Designing a helical binder for an HTH merR-type domain-containing protein

How can a small protein cover a long helical surface where oily side chains alternate with charged and polar ones? That is the problem posed by this site on an HTH merR-type domain-containing protein from Bacillaceae. The binder has 74 residues and two helices. All structures and binding outcomes described here are computed, not measured.

Target sequence: MDKTESPGLENLDNNQDTNLDEAFTIKEVANFIDETPNVVRNWFKELRDYIPHEKNSSGYNVYRKDGIERFKEIKALHRQQGWSMRQIGHYFATGGESFKPEPEKSAGELLAEEIRGLREEISALRQENKEIKEHLANQEKFNLSLMERLQQAERGTIERDRLLMESLNETREAKKLMAATNERLDKNLDDKPDNGSPEQKKGFFARLFGM

Starting binder: SLLSEEERAGIRQLISLFKDIRQAKGILIRVYRFLAEMTGDEGERAALQAQVAFTESIDRKTARVVRRLQALLQ

Modelled complex:
């Protein structure tokens, strides 16, 4: 194949003799890029669709210059920039340069993020529980009103009156339980500002986790 | 682990508190459904069914927080 004959078109890979087109096994590729064969094999398994390859006459996968360069790029993204195989696959699937995945986070960073997320969710639940508490007073009044209306509309059955009384008692128990647990939650999670100290008083998470 | 024993004890207390709150929400859902069956007024029934949906939504969020807190103790 003559590589000097294509002016005006980009002949990126056509300036070769047969030695420049040599295909290499995965073990040889691993040696070239200073990785173990098992690592390179795993990268190929995960990223096969993005790594140029072909089969030799014995049915084994072999890689030419373009495949080796792709493995070098994978190594750089994984070892030097900390990308997972999933992130590298997404990068290749989107044509490269269109985004840069974040480095993987340490266990301490993941824990701090989880605690912050939980604090936000618990704060929202605290407000929602207060709304339910306010509705419980209205609910008790409704239970009493409904019981009176059914009794005044003639007599209900003994069973219906028993079930209505039981419902009222259950509402009162839920009111007691919610009030007790909301009070304990408020005391344990109170984020009141601190007068004259750095901005605000430490909340539950700061007292327990140093956040 | 990254959590001290004091921190783990605090997390266990929060889990217990939220489980008690879930018990209260379970009671309320049963009561709202029962009263929705008992009232003859369509407006009251619709309001009680809306309270069931609201309380169930908050209970699902509470259950998620309990699971996340429990996962911190693994």
């Amino acid at each position: 194949m003559d590589k000097t004959e294509s002016p005006g078109l980009e002949n990126l890979d056509n300036n070769q003799d047969t030695n420049l087109d040599e295909a290499f096994t995965i073990k040889e590729v691993a040696n070239f890029i200073d990785e173990t064969p098992n690592v390179v094999r795993n990268w190929f398994k995960e990223l096969r669709d993005y790594i140029p390859h072909e089969k030799n006459s014995s049915g084994y996968n072999v890689y030419r210059k373009d495949g080796i360069e792709r493995f070098k790029e994978i190594k750089a993204l994984h070892r030097q920039q900390g990308w997972s195989m999933r992130q590298i696959g997404h990068y290749f699937a989107t044509g490269g340069e269109s985004f840069k995945p974040e480095p993987e986070k340490s266990a301490g960073e993941l824990l701090a993020e989880e605690i912050r997320g939980l604090r936000e969710e618990i704060s929202a639940l605290r407000q929602e529980n207060k709304e339910i508490k306010e509705h419980l007073a209205n609910q008790e009044k409704f239970n009493l009103s409904l019981m009176e209306r059914l009794q005044q509309a003639e007599r209900g059955t003994i069973e219906r009156d028993r079930l209505l009384m039981e419902s009222l008692n259950e509402t009162r128990e839920a009111k007691k339980l919610m009030a007790a647990t909301n009070e304990r939650l408020d005391k344990n999670l109170d984020d009141k500002p601190d007068n004259g100290s750095p901005e605000q008083k430490k909340g539950f998470f700061a007292r327990l986790f140093g956040m | 682990s990254l959590l001290s024993e004091e921190e783990r004890a605090g997390i266990r207390q929060l889990i217990s508190l939220f489980k008690d709150i879930r018990q209260a929400k379970g009671i309320l859902i049963r009561v709202y459904r029962f009263l929705a069956e008992m009232t003859g007024d369509e407006g009251e029934r619709a309001a009680l069914q809306a309270q069931v949906a609201f309380t169930e939504s908050i209970d699902r969020k509470t259950a998620r927080v309990v699971r996340r807190l429990q996962a911190l103790l693994q």

Each trial ranks a variant against the baseline, the best design so far. Mutations are always in the binder, and every residue numbered above 74 belongs to the target.

Problem: Binder Leu3 rests against target Leu111 and Phe209, and Ile11 also meets Phe209. What happens with phenylalanine in place of both Leu3 and Ile11?

Solution: The prediction is about level, and the baseline stays. Phe3 contacts Leu111 and Ile115, while Phe11 reaches Ile115, Phe204 and Leu208. Both leave Phe209, so the rings may simply trade one hydrophobic contact for another.

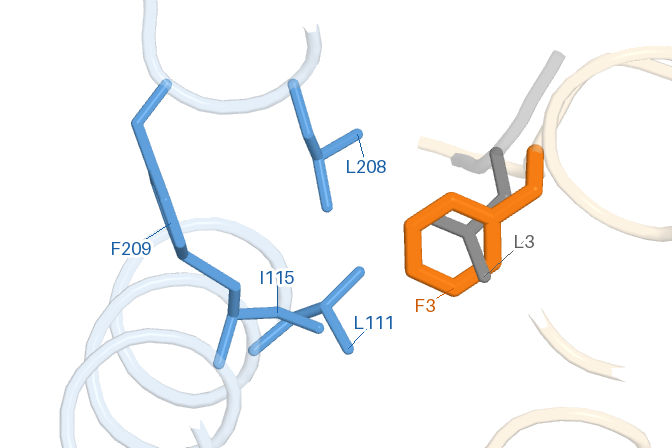
Phenylalanine (orange) in place of Leu3 (gray), with target Leu111, Ile115 and Phe209 in blue. The close-ups each come from a single predicted structure, whose polar contacts are dashed; only those that persist from model to model count as bonds in the text.

Problem: Glu44, on the second helix, lies against Phe142 and forms a salt bridge with Arg149. How does aspartate in place of Glu44 fare?

Solution: It gives a predicted gain and is kept. Asp44 retains both interactions, and new contacts appear along the first helix. The shorter side chain may hold the same bridge while giving up less freedom of movement.

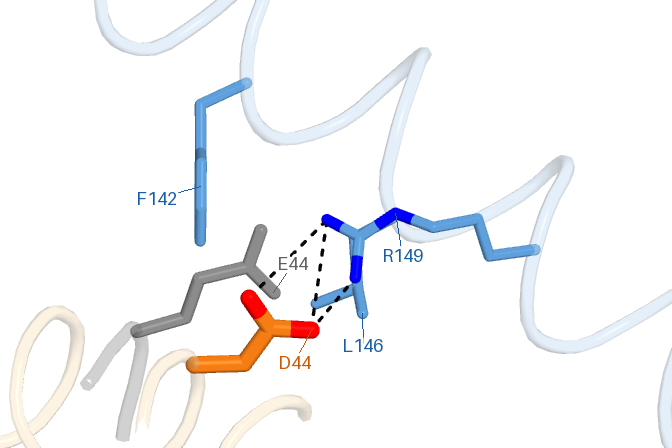
Aspartate in place of Glu44, beside target Phe142, Leu146 and Arg149.

Problem: Early in the first helix, Glu7 leans on Leu208 and Phe209. What does glutamine in place of Glu7 do?

Solution: It is expected to help and joins the baseline. Gln7 stays against Phe209 and hydrogen-bonds to the backbone of Leu208. A neutral amide, able to donate a hydrogen bond, probably suits this oily patch better than a charge.

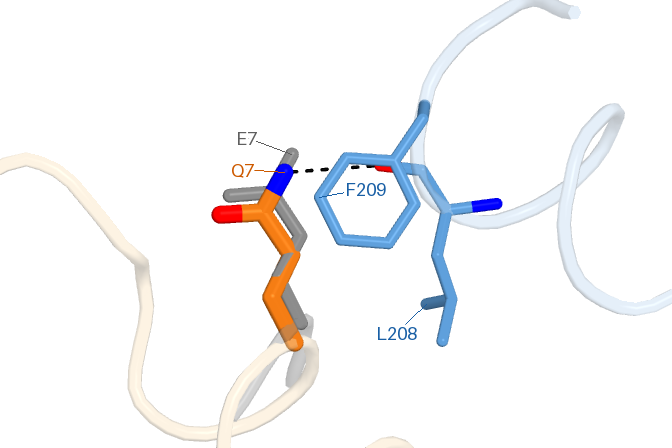
Glutamine in place of Glu7, near target Leu208 and Phe209.

Problem: Leu17 contacts Thr181, Arg184 and Leu185, while Lys61 lies on Leu125 and forms a salt bridge with Glu128. What follows from valine in place of Leu17 and glutamate in place of Lys61?

Solution: The pair comes out behind in the prediction and is dropped. Val17 loses Thr181, and Glu61 puts a negative charge beside Glu128. Repulsion is a plausible cause, though its effect cannot be separated from the lost packing.

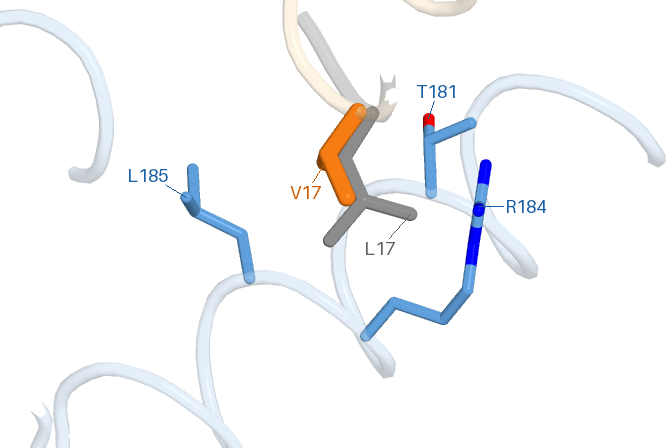
Valine in place of Leu17, with target Thr181, Arg184 and Leu185.

Problem: Gln51, on the second helix, sits against target Gln139. How does asparagine in place of Gln51 compare?

Solution: The prediction hardly moves, so Gln51 remains. The shorter amide only grazes Gln139, while Leu35 gains contact with Phe142. Either the original contact matters little or the two shifts offset each other.

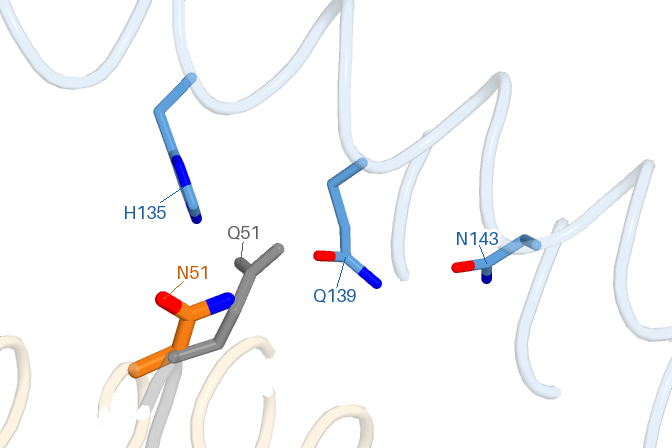
Asparagine in place of Gln51, near target His135, Gln139 and Asn143.

Problem: Ile58 now only brushes Leu125, Glu128, Asn129 and Ile132. What is the effect of serine in place of Ile58?

Solution: Serine is predicted to stabilize the complex and is carried forward. Its hydroxyl hydrogen-bonds to Glu128, and elsewhere Gln13 gains a hydrogen bond to Asn188. A polar partner likely suits Glu128 better than a loosely packed hydrocarbon does.

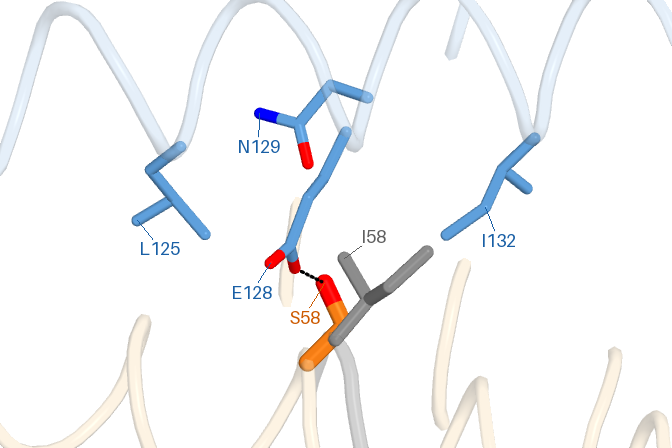
Serine in place of Ile58, among target Leu125, Glu128, Asn129 and Ile132.

Problem: On the first helix, Gln13 hydrogen-bonds to Asn188 and Val31 touches Glu170. What comes of methionine in place of Gln13 and alanine in place of Val31?

Solution: The result is a predicted loss, and neither is kept. Met13 touches Asn188 without the hydrogen bond, and Ala31 scarcely reaches Ser167 and Thr171. The missing bond, the thinner packing or both could be responsible.

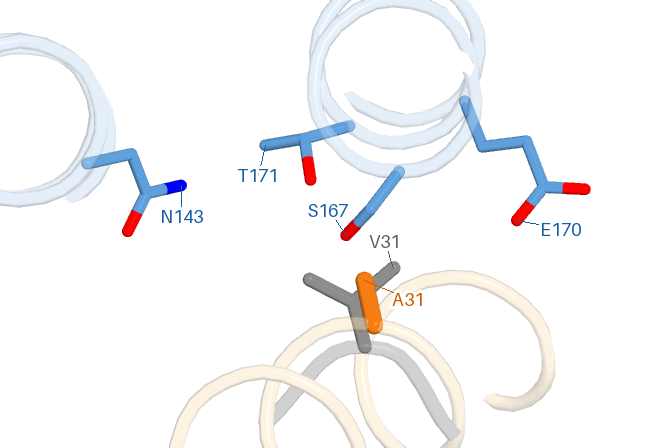
Alanine in place of Val31, near target Ser167, Glu170 and Thr171.

Problem: Lys25 hydrogen-bonds to Asn129 and lies along Met178, while Leu48 meets Phe142. How does the design respond to phenylalanine in place of both Lys25 and Leu48?

Solution: It comes out far behind in the prediction, and the baseline stands. Phe25 contacts Ile132 and Met178 but loses the bond to Asn129, and neighboring Ile21 loses Asn129 and Met178. Phe48 still meets Phe142. Leaving Asn129 without its partner may be costly, although either ring could also crowd the interface.

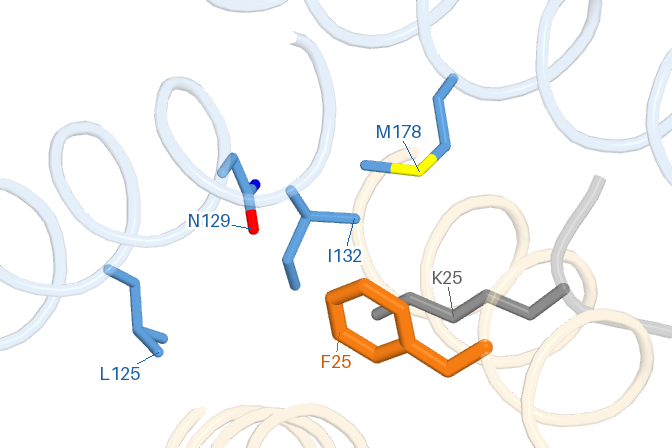
Phenylalanine in place of Lys25, with target Asn129, Ile132 and Met178.

Problem: Along the first helix, Gln23 rests on Leu177 and Tyr32 on Gln139. What results from isoleucine in place of Gln23 and glycine in place of Tyr32?

Solution: The pair comes out ahead in the prediction, and both enter the baseline. Ile23 keeps Leu177. Gly32 hardly contacts Gln139, but the backbone of Leu28 now hydrogen-bonds to that residue. Isoleucine may better match the oily Leu177, or removing the ring may let the helix settle despite glycine's usual cost to helices. Neither mutation is tested alone.

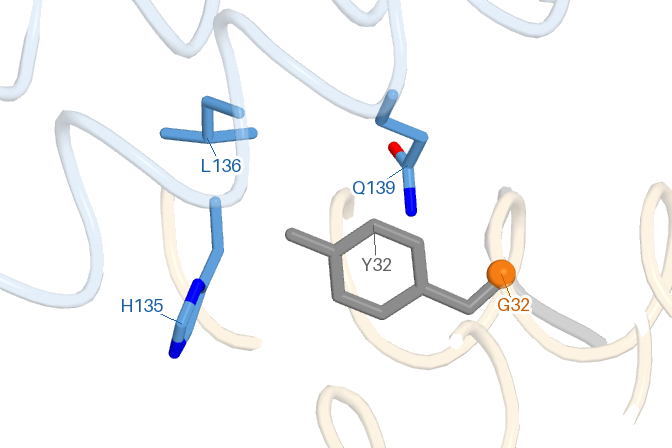
Glycine in place of Tyr32, near target His135, Leu136 and Gln139.

Problem: Ser58 hydrogen-bonds to Glu128, while Lys61 pairs with that same charge and touches Leu125. What about lysine in place of Ser58 and histidine in place of Lys61?

Solution: Predicted binding is much the same, so the baseline holds. Lys58 lies against Glu128, and His61 keeps Leu125 while hydrogen-bonding to Glu121 and Glu128. This acidic stretch seems to accept more than one polar arrangement.

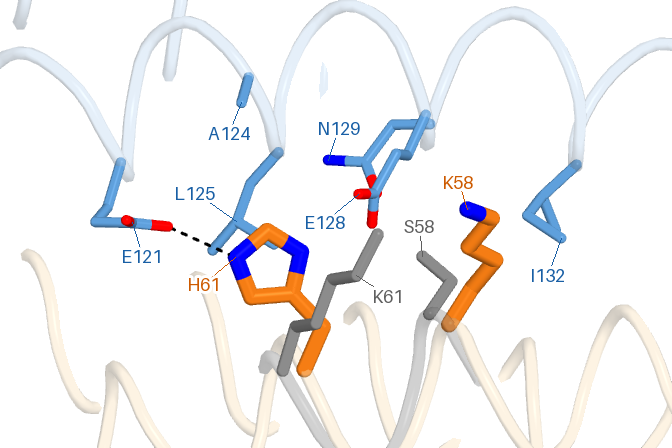
Lysine in place of Ser58 and histidine in place of Lys61, with target Glu121, Leu125 and Glu128.

Problem: Asp20, midway along the first helix, touches Leu177. How does phenylalanine in place of Asp20 rank?

Solution: It roughly ties in the prediction and is not adopted. Phe20 touches the same leucine and finds no further partner, which may be why its extra hydrophobic surface brings no benefit.

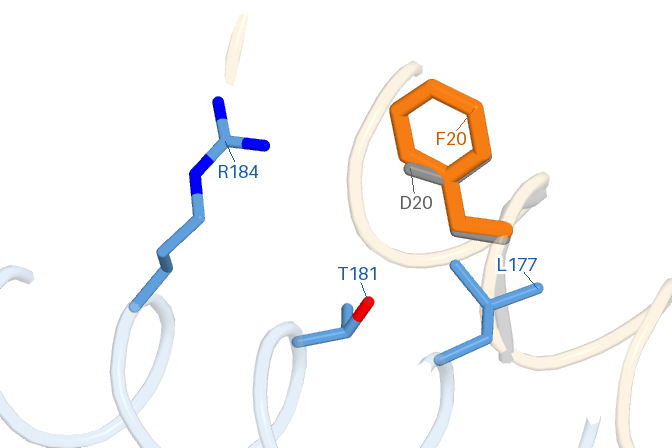
Phenylalanine in place of Asp20, near target Leu177, Thr181 and Arg184.

Problem: Val31 now contacts Gln139 and Ser167. What does alanine in place of Val31 do by itself?

Solution: It is predicted to make little difference, and valine stays. Ala31 only skims Gln139, Ser167 and Thr171, so close packing here seems dispensable. That points toward Met13 in the earlier paired loss, though the baseline has since changed.

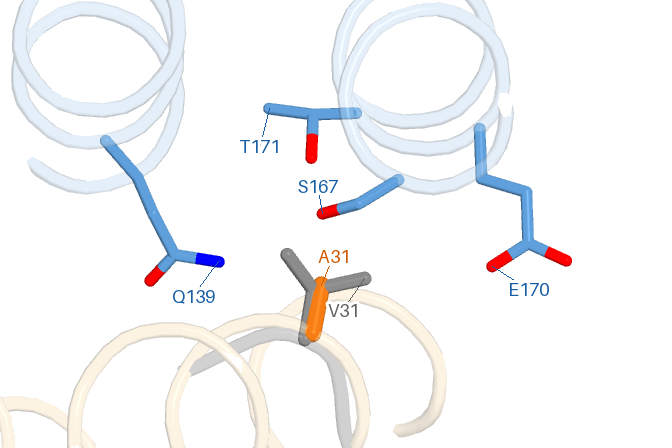
Alanine in place of Val31, with target Gln139, Ser167 and Thr171.

Problem: Leu2, in the opening loop, touches Ala107 and Leu111, while Gln13 now only grazes Arg184 and Asn188. What happens with lysine in place of Leu2 and tyrosine in place of Gln13?

Solution: Neither a gain nor a loss is predicted, and the baseline remains. Lys2 has no lasting target contact, whereas Tyr13 settles against Asn188. The effects may cancel, or both may be small.

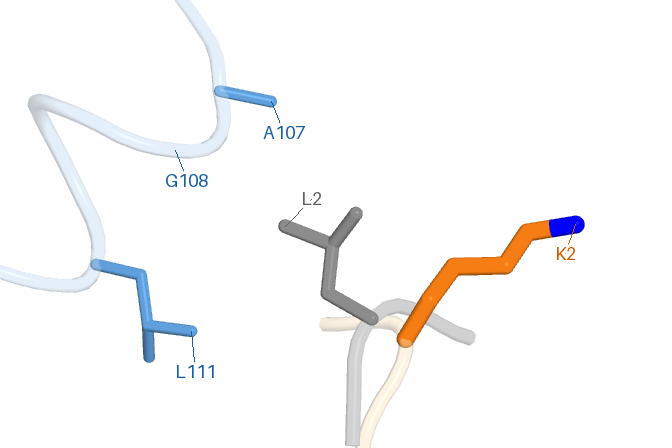
Lysine in place of Leu2, near target Ala107, Gly108 and Leu111.

Problem: Phe18 sits against the hydrophobic pair Ile122 and Leu185. How does tryptophan in place of Phe18 fare?

Solution: The two come out about even in the prediction, so Phe18 is retained. Trp18 keeps both partners and adds Leu125, Arg126 and Asn129, but Leu14 loses Leu189 and Phe54 loses His135. Fitting the larger ring may loosen packing elsewhere.

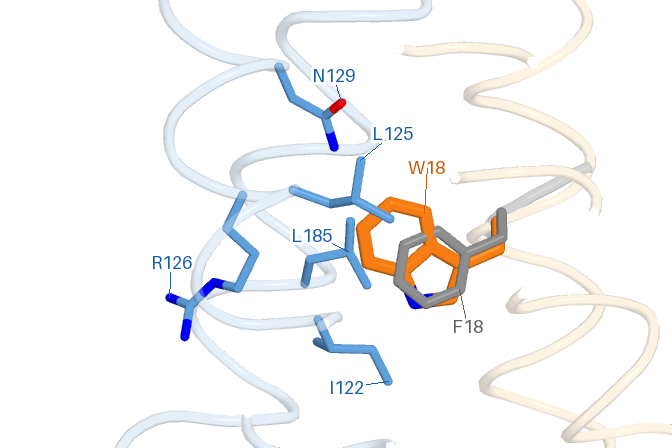
Tryptophan in place of Phe18, among target Ile122, Leu125, Arg126, Asn129 and Leu185.

Problem: Late in the second helix, Arg68 forms salt bridges with Glu114 and Glu121 and lies on Leu118. What follows from tryptophan in place of Arg68?

Solution: Expected binding is essentially unchanged, and arginine stays. Trp68 hydrogen-bonds to target His90 and Glu114 and covers Gly117 and Leu118. These contacts plausibly compensate for the lost bridges.

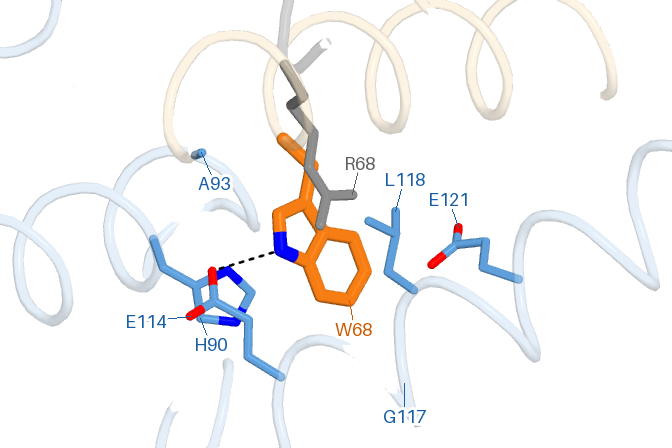
Tryptophan in place of Arg68, with target His90, Glu114, Leu118 and Glu121.

Problem: Ser58 still offers its hydroxyl to Glu128. What is the effect of leucine in place of Ser58?

Solution: Leucine is expected to hurt and is set aside. It presses against Glu128 and Ile132, but the hydrogen bond is gone. Together with the isoleucine and lysine variants, this suggests a preference for polar side chains here.

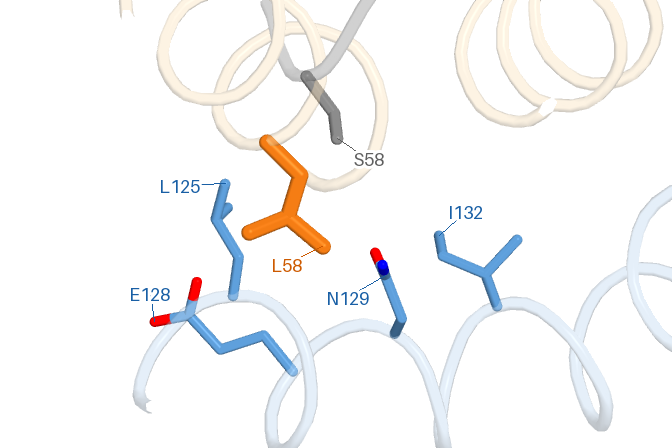
Leucine in place of Ser58, beside target Glu128 and Ile132.

Problem: Leu17 lies against Thr181, Arg184 and Leu185. How does tryptophan in place of Leu17 compare?

Solution: The prediction stays about level, and leucine is kept. Trp17 holds the same partners and adds Asn188, while Ile21 loses Leu185. There appears to be room for a larger side chain but no net reward.

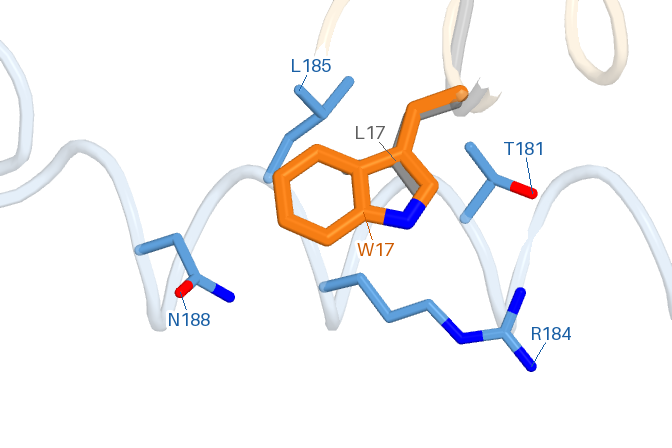
Tryptophan in place of Leu17, with target Thr181, Arg184, Leu185 and Asn188.

The best design overall carries Gln7, Ile23, Gly32, Asp44 and Ser58. It comes out far ahead of the start in the prediction, and its interface is modelled with confidence.

Final binder: SLLSEEQRAGIRQLISLFKDIRIAKGILIRVGRFLAEMTGDEGDRAALQAQVAFTESSDRKTARVVRRLQALLQ

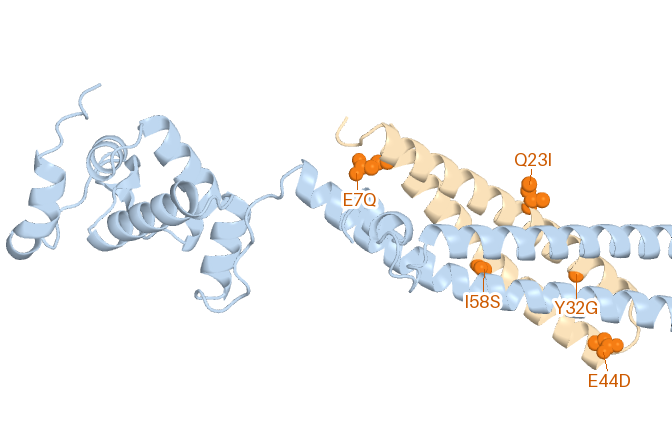
The final complex, with the target pale blue, the binder pale orange and side chains that differ from the start as orange spheres.

The predictions favor a long hydrophobic face with polar partners at particular spots. On the first helix, Leu14, Leu17, Phe18, Ile21, Leu28, Phe34 and Leu35 supply much of the modelled packing, joined by Leu48, Phe54, Val65 and Leu69 on the second, though most of these are never varied. Among polar groups, they favor a neutral amide at binder position 7 for the Leu208 backbone, a short acid at 44 for Arg149, and a polar side chain such as serine at 58 for Glu128. Isoleucine at 23 and glycine at 32 are favored as a pair.

The predictions also support keeping a hydrogen-bond donor at 25 for Asn129 and avoiding a negative charge at 61, although both lessons rest on paired mutations. They disfavor leucine or isoleucine at 58, and they give no reason to add aromatic bulk merely to touch more of the target.